The target is human RING finger and SPRY domain-containing protein 1 (RSPRY1): LFLKEGRQLTYEKVNLSSIRAMLNSNDVSEYLKISPHGLEARCDASSFESVRCTFCVDAGVWYYEVTVVTSGVMQIGWATRDSKFLNHEGYGIGDDEYSCAYDGCRQLIWYNARSKPHIHPCWKEGDTVGFLLDLNEKQMIFFLNGNQLPPEKQVFSSTVSGFFAAASFMSYQQCEFNFGAKPF

The starting binder is a 123-residue nanobody: QVQLQESGGGLVQPGSSLRLSCAASGFTFSNYAMHWVRQAPGKGPEWVSSISDSGGSTNYATSVKGRFSISRDNPSKTLYLQMNSLRPEDSAVYYCARVEDTYYGPSWAFDYRGQGTQVTVSS

Co-folded model of the target and the binder:
Amino acid sequence: LFLKEGRQLTYEKVNLSSIRAMLNSNDVSEYLKISPHGLEARCDASSFESVRCTFCVDAGVWYYEVTVVTSGVMQIGWATRDSKFLNHEGYGIGDDEYSCAYDGCRQLIWYNARSKPHIHPCWKEGDTVGFLLDLNEKQMIFFLNGNQLPPEKQVFSSTVSGFFAAASFMSYQQCEFNFGAKPF
Amino acid sequence: QVQLQESGGGLVQPGSSLRLSCAASGFTFSNYAMHWVRQAPGKGPEWVSSISDSGGSTNYATSVKGRFSISRDNPSKTLYLQMNSLRPEDSAVYYCARVEDTYYGPSWAFDYRGQGTQVTVSS
């Protein structure tokens, strides 16, 4: 549940007593490094490395944030369990019909291995990127420092299962996730 | 058809400067963020720098921050990379890139359209 001044947004809270909301070290490509607390990831390999988080959501409205640690190419968003990522072939989140991703370096939204430009400026180190999944209205909304883009809806035409937060990293890229342990 | 032509590379000594240029044609240059990517022999591509469509926002890889400066001139459809204090590890082929609007395929790759320009830094 998140409350903004002048507007109220209702988010379902995950019961964290049985599921730790973090990056899933059992659902990660071979060369991605995940921090001990499970909230930070870094690629030091020459391949496109990917990860999903530990929780799957299939109803309601959900939100998480990412802090940009390095401002290079990362693709961050939402993916179902059906996304394969095919990291050895250079595919990541947004490169199939089961995932959609925000790219703040190249200023693109990725879906089904196609890109389209977005109007946000290039992200910078220290920026906060927000990821809203509205399963009631079937839309995804991306934010850069609180400024939203138009909703993305195409991924819902092909998906029948729940979503995970997910990300893909080019060489030397790093970001930190906030699934709600810190205030938004 | 989209074309990108890189130039300005060369063989230089450590500590030297070079300025790379990229001439663009076949698209509305001012509508696209532009990128520099480099590739050394036997290594994968490495993102170097990006600049927004207007030129108002720039980003750099940690390895080049403070030494390289990206800029663009939208009227002349030209992208630049000023490289100062060059080091041997900067040796690579440098490509300018954008991502094609109708691109299909692995998102890991940049859409290189030119042959690149070789930068070699050696004593």

Numbering runs sequentially along each chain, not by an antibody scheme. All structures and binding outcomes here are computed, and none has been checked by experiment.

The site consists mostly of loops and strands. The binder's CDR3 loop lays Val99 against target Arg106, Leu108 and Trp110, hydrogen-bonds through Ser107 to target Gln75 and Asp95, and sets Trp108 and Phe110 against target Met170. Alongside, CDR2 and the framework meet target Ser71, Trp123 and Glu125. This design is our first baseline.

## Mutant 1: position 105

We begin with Gly105 to Tyr in CDR3, where the glycine shares a backbone hydrogen bond with target Ala113. In this variant, the predicted interaction is preserved, and the baseline stays. Tyrosine keeps the same bond, so the position apparently has room for a ring but little use for it.

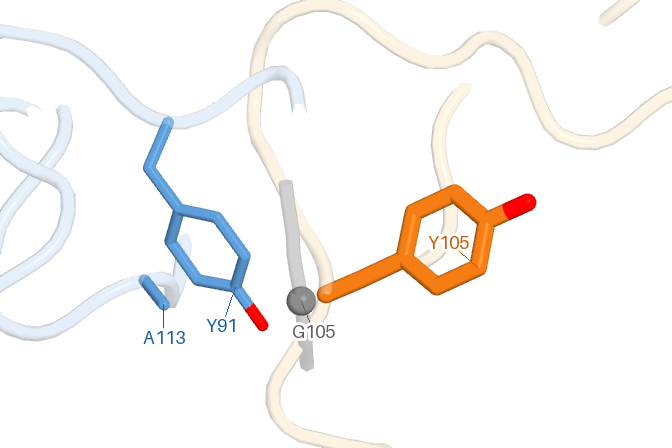
Gly105 to Tyr beside target Tyr91 and Ala113, with the old residue gray, the new one orange and target residues blue. These views use one predicted model apiece and draw its polar contacts as dashes; the discussion ignores those that don't recur across predictions.

## Mutant 2: positions 50 and 105

Ser50 to Ile changes a CDR2 residue that grazes target Cys105, while Gly105 to Ile revisits the partner of target Ala113. After these mutations, the modelled binder probably holds on more loosely than the baseline, which we keep. Ile50 rests against target Cys122, but Ile105 loses the backbone bond. Since tyrosine fits there, branching close to the backbone may matter more than size, though Ile50 could also be responsible.

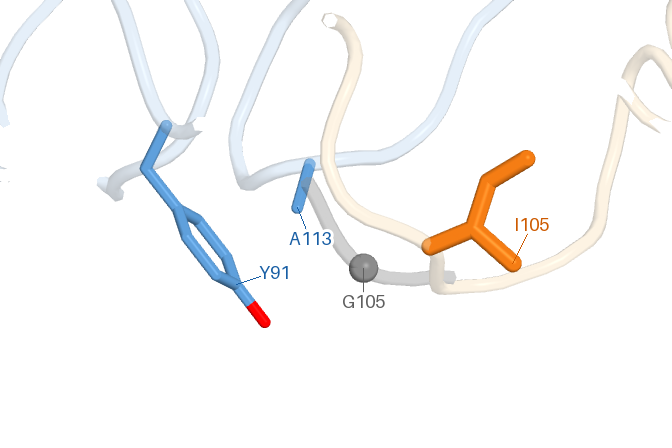
Gly105 to Ile, with target Tyr91 and Ala113.

## Mutant 3: positions 101 and 102

Asp101 to Tyr and Thr102 to Asp both lie in CDR3. The original aspartate brushes target Ser115 and Pro117, and the threonine has no stable partner. The pair is a predicted improvement and becomes the baseline. Tyr101 lies against target Leu108 and Pro117, while Asp102 forms a salt bridge with target Arg114 and a backbone hydrogen bond with target Ser115. A ring on a nonpolar patch and an acid beside an arginine are both plausible contributors.

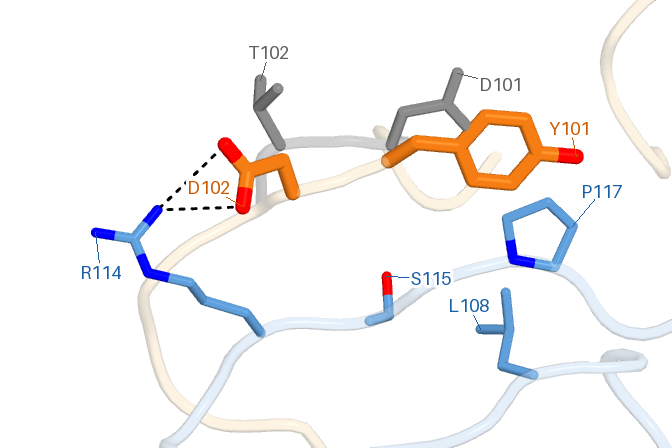
Asp101 to Tyr and Thr102 to Asp, with target Leu108, Arg114, Ser115 and Pro117.

## Mutant 4: positions 57 and 59

Ser57 to Trp and Asn59 to Leu replace CDR2 residues that hydrogen-bond to the target backbone at Cys122 and Ser71, respectively. Applied to the baseline, they strongly disfavor predicted binding and are dropped. No reliable binding pose emerges. Bulky, largely nonpolar replacements may be unable to reproduce those close polar contacts.

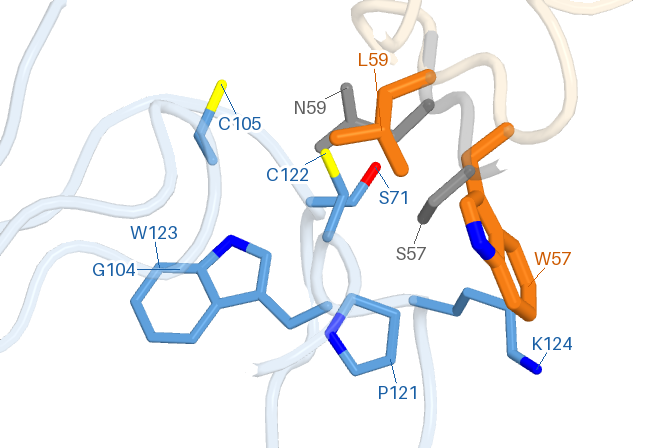
Ser57 to Trp and Asn59 to Leu, with target residues including Ser71, Pro121, Cys122 and Trp123.

## Mutant 5: positions 33 and 62

Ala33 to Thr alters a CDR1 residue lightly touching target Arg106 and Gln107. Thr62 to Pro alters a framework residue hydrogen-bonded to target Glu125. The expected effect is stronger binding, and both enter the baseline. Thr33 hydrogen-bonds to target Gln107, and Pro62 sits against target Thr70. Binder Ser57 also switches its hydrogen bond to target Lys124. With several contacts shifting, we cannot credit either mutation alone.

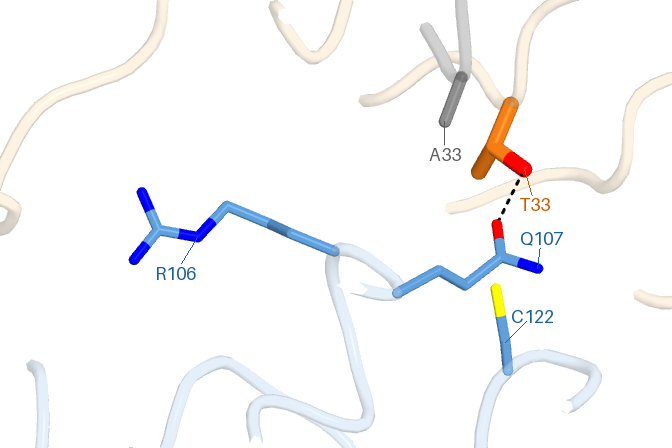
Ala33 to Thr, with target Arg106, Gln107 and Cys122.

## Mutant 6: positions 31, 56 and 103

Asn31 to Ser in CDR1 and Gly56 to Asp in CDR2 change residues without lasting target contacts. Tyr103 to Thr replaces a CDR3 residue that leans on target Trp110 and bonds through its backbone to target Ser115. In this variant, the computed interaction is about the same, so the baseline stands. Thr103 only skims target Ala113 and Arg114, but binder Thr33 gains contacts with target Arg106, perhaps compensating.

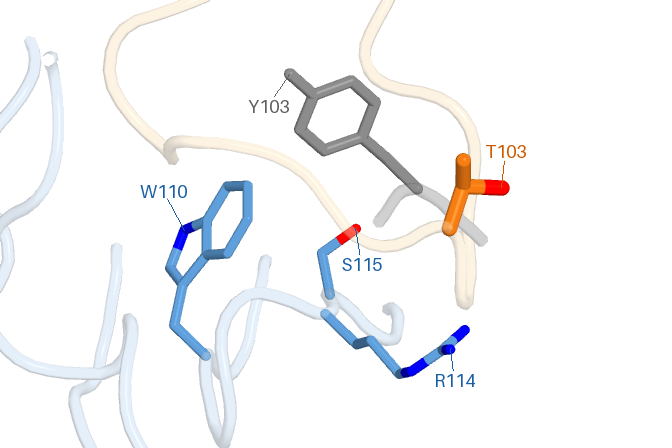
Tyr103 to Thr, with target Trp110, Arg114 and Ser115.

## Mutant 7: positions 31 and 56

Asn31 to Ser and Gly56 to Asp now come by themselves, at the same unengaged positions. After these mutations, the binder is predicted to hold on about as tightly as the baseline, and neither is kept. Neither new residue settles against the target. Comparison with mutant 6 suggests that the Tyr103 ring is dispensable here.

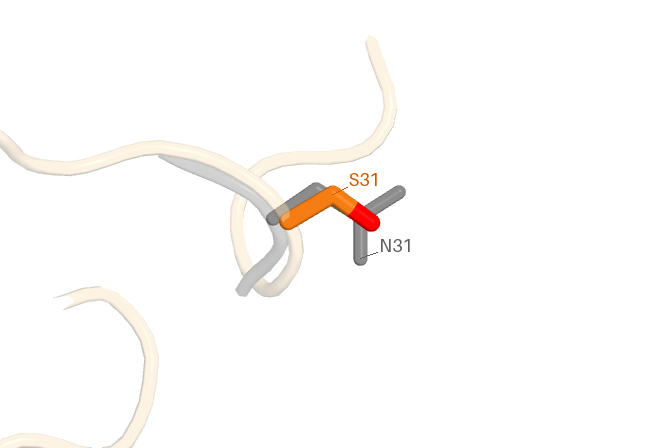
Asn31 to Ser, with no target residue near enough to draw.

## Mutant 8: positions 35 and 105

His35 to Ser shortens a CDR1 residue resting on target Cys105, and Gly105 to Thr changes the backbone partner of target Ala113. The pair is predicted to be a large setback and is discarded. The binder cannot be placed with confidence. Threonine is beta-branched like isoleucine, which fits our suspicion from mutant 2, but losing the histidine could matter as much.

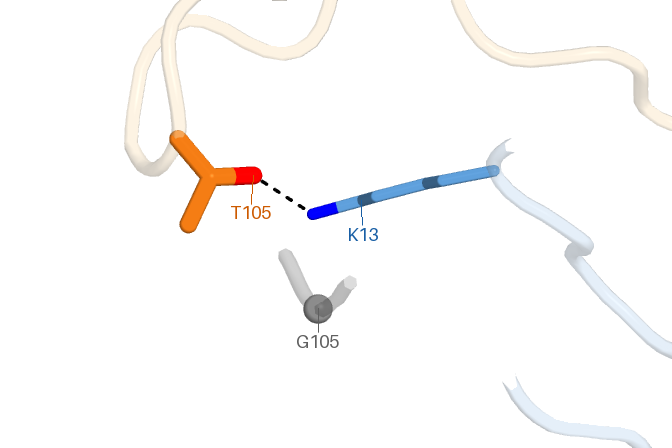
Gly105 to Thr, with the old binder laid onto the new pose and target Lys13 drawn.

## Mutant 9: positions 57, 104 and 106

Here we have Ser57 to Glu, Tyr104 to Leu and Pro106 to Lys. The serine hydrogen-bonds to target Lys124. In CDR3, the tyrosine covers target Ala113 and Arg114, and the proline meets target Gly90 and Tyr91. Applied together, the mutations disfavor modelled binding, leaving the baseline in place.

Lys106 adds contacts with target Glu89, but Glu57 hardly reaches target Lys124. Target Arg114 loses both its packing against binder position 104 and its salt bridge to binder Asp102, and binder Ser107 loses its backbone bond to target Gly90. These losses plausibly outweigh the gains.

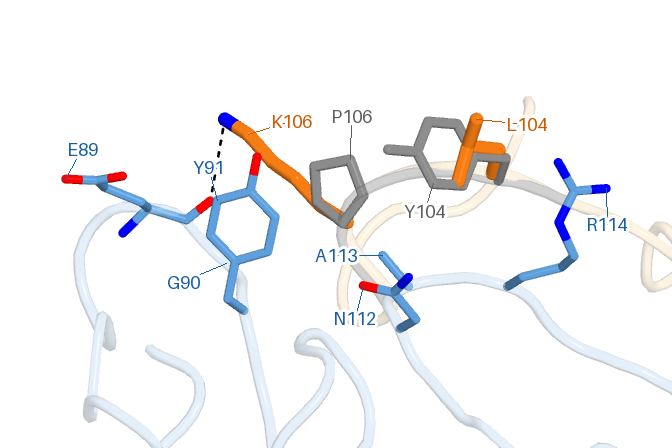
Pro106 to Lys and Tyr104 to Leu, with target residues including Glu89, Tyr91, Ala113 and Arg114.

## Mutant 10: positions 33, 56 and 103

Thr33 to Ala reverts the residue bonded to target Gln107. With it come Gly56 to Asp, at a position without steady contacts, and Tyr103 to Thr, at the contact with target Trp110 and Ser115. The predicted effect is that binding gets stronger, making this the baseline.

Ala33 and Thr103 touch the target only lightly, and Asp56 finds no partner. Elsewhere, binder Trp47 gains target Val73, while binder Asp53 and Ser57 gain hydrogen bonds to target Gln107 and Cys122, respectively. The smaller Ala33 may let CDR2 settle differently. Mutant 6 supports that reading without isolating it, because it also differs at position 31.

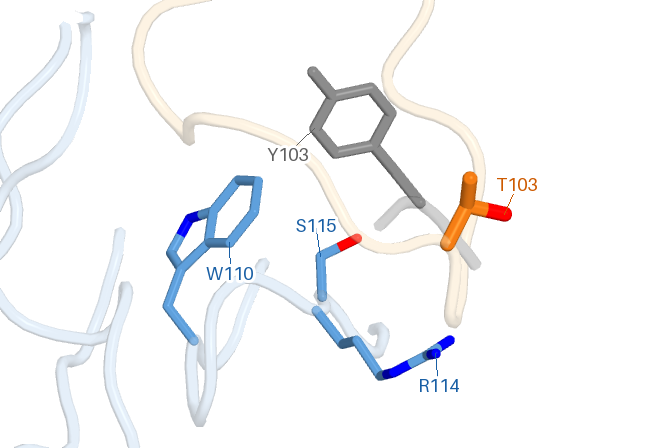
Tyr103 to Thr, shown with target Trp110, Arg114 and Ser115.

## Mutant 11: positions 62 and 104

Pro62 to Thr reverts a residue now just grazing target Gln173, and Tyr104 to Arg replaces the ring over target Ala113 and Arg114. In this variant, predicted binding is preserved, and the baseline is unchanged. Thr62 makes only faint contacts. Arg104 hydrogen-bonds to target Asn112 and still lies along target Arg114, so its long side chain may do a job that leucine does not.

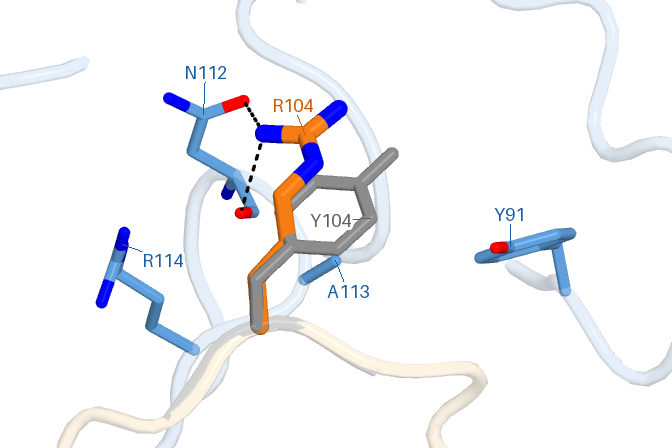
Tyr104 to Arg, with target Tyr91, Asn112, Ala113 and Arg114.

## Mutant 12: position 59

Asn59 to Trp replaces an amide that hydrogen-bonds to target Ser71 and the backbone of target Trp123. After this mutation, the binder is expected to hold on far more loosely than the baseline, so asparagine stays. There is no dependable pose to inspect, but this time the cause is a single mutation. As mutant 4 hints, the spot seems to need a compact polar group.

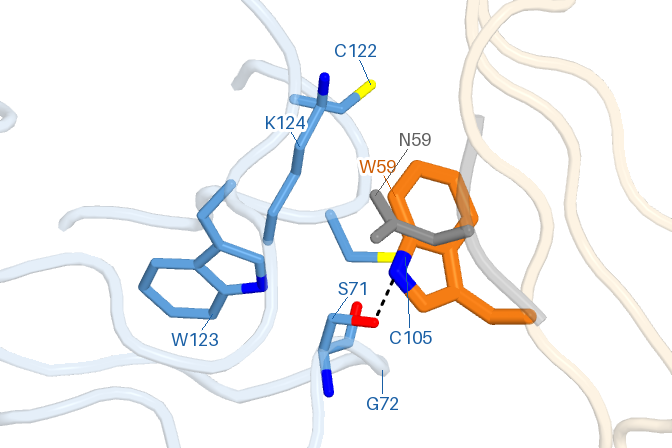
Asn59 to Trp, with target residues including Ser71, Cys122 and Trp123.

## Mutant 13: positions 102 and 103

Asp102 to Ile changes the salt-bridge partner of target Arg114, and Thr103 to Glu changes a residue skimming target Ala113 and Arg114. The pair is a major computed setback and is not retained. No trustworthy pose results. Isoleucine cannot form the salt bridge, and an acid one position along may be badly placed to replace it.

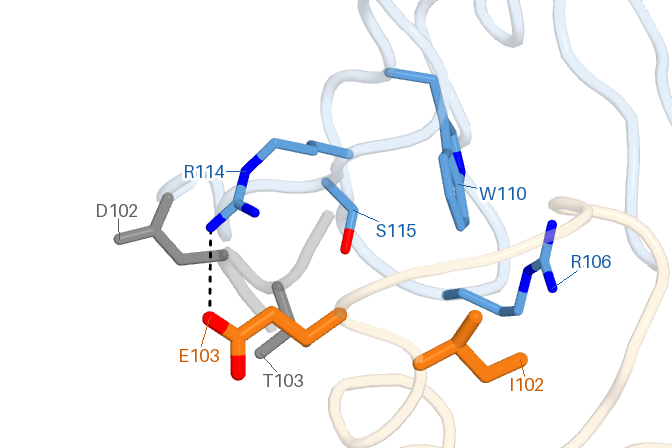
Asp102 to Ile and Thr103 to Glu, with the old binder laid onto the new pose and target Arg106, Trp110, Arg114 and Ser115 drawn.

## Mutant 14: positions 99 and 100

Val99 to His and Glu100 to Tyr lie early in CDR3. The valine nestles against target Arg106, Leu108 and Trp110, and the glutamate's backbone bonds to target Ser115. Applied to the baseline, the pair sharply disfavors predicted binding and is dropped. The pose is too uncertain to read contacts from. A larger, polar histidine may fit the valine's mostly hydrophobic niche poorly, though Tyr100 could contribute.

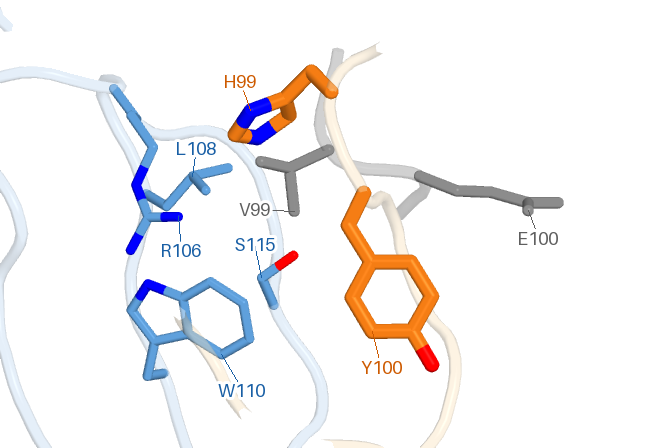
Val99 to His and Glu100 to Tyr, with target Arg106, Leu108, Trp110 and Ser115.

## What the predictions favor

The best design is mutant 10: QVQLQESGGGLVQPGSSLRLSCAASGFTFSNYAMHWVRQAPGKGPEWVSSISDSGDSTNYAPSVKGRFSISRDNPSKTLYLQMNSLRPEDSAVYYCARVEYDTYGPSWAFDYRGQGTQVTVSS

It carries Gly56 to Asp, Thr62 to Pro, Asp101 to Tyr, Thr102 to Asp and Tyr103 to Thr. Its interface is confidently modelled, and its predicted binding is far better than the starting design's.

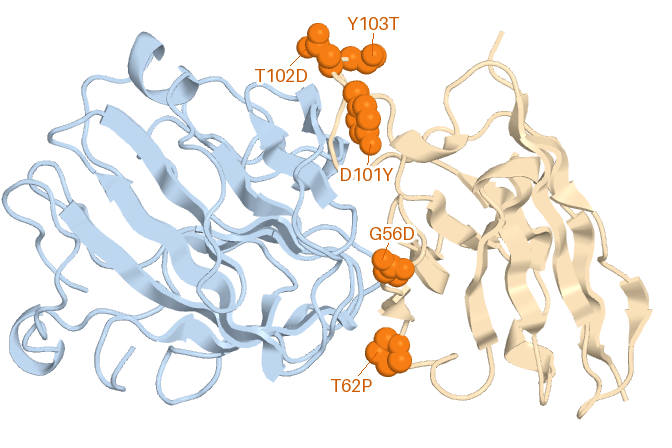
The whole final complex, with the target pale blue, the binder pale orange and side chains that differ from the start as orange spheres.

The predictions favor a CDR3 with a small hydrophobic residue at 99, an aromatic at 101 against target Leu108 and Pro117, and an acid at 102 facing target Arg114. Tyrosine or arginine at binder position 104 can pack against that same target arginine. Binder Ser107, Trp108 and Phe110 make central contacts in both the starting and final designs, as do framework Trp47 and Lys65, although no mutant tests them. In CDR2, the predictions favor compact hydrogen-bonding residues, most clearly Asn59 and possibly Ser57.

Binder positions 31, 56 and 103 accept some change. The clearest thing to avoid is a bulky residue at 59. On the weaker evidence of combined mutations, the predictions also discourage beta-branching at 105, enlarging Val99, and giving up His35 or Asp102.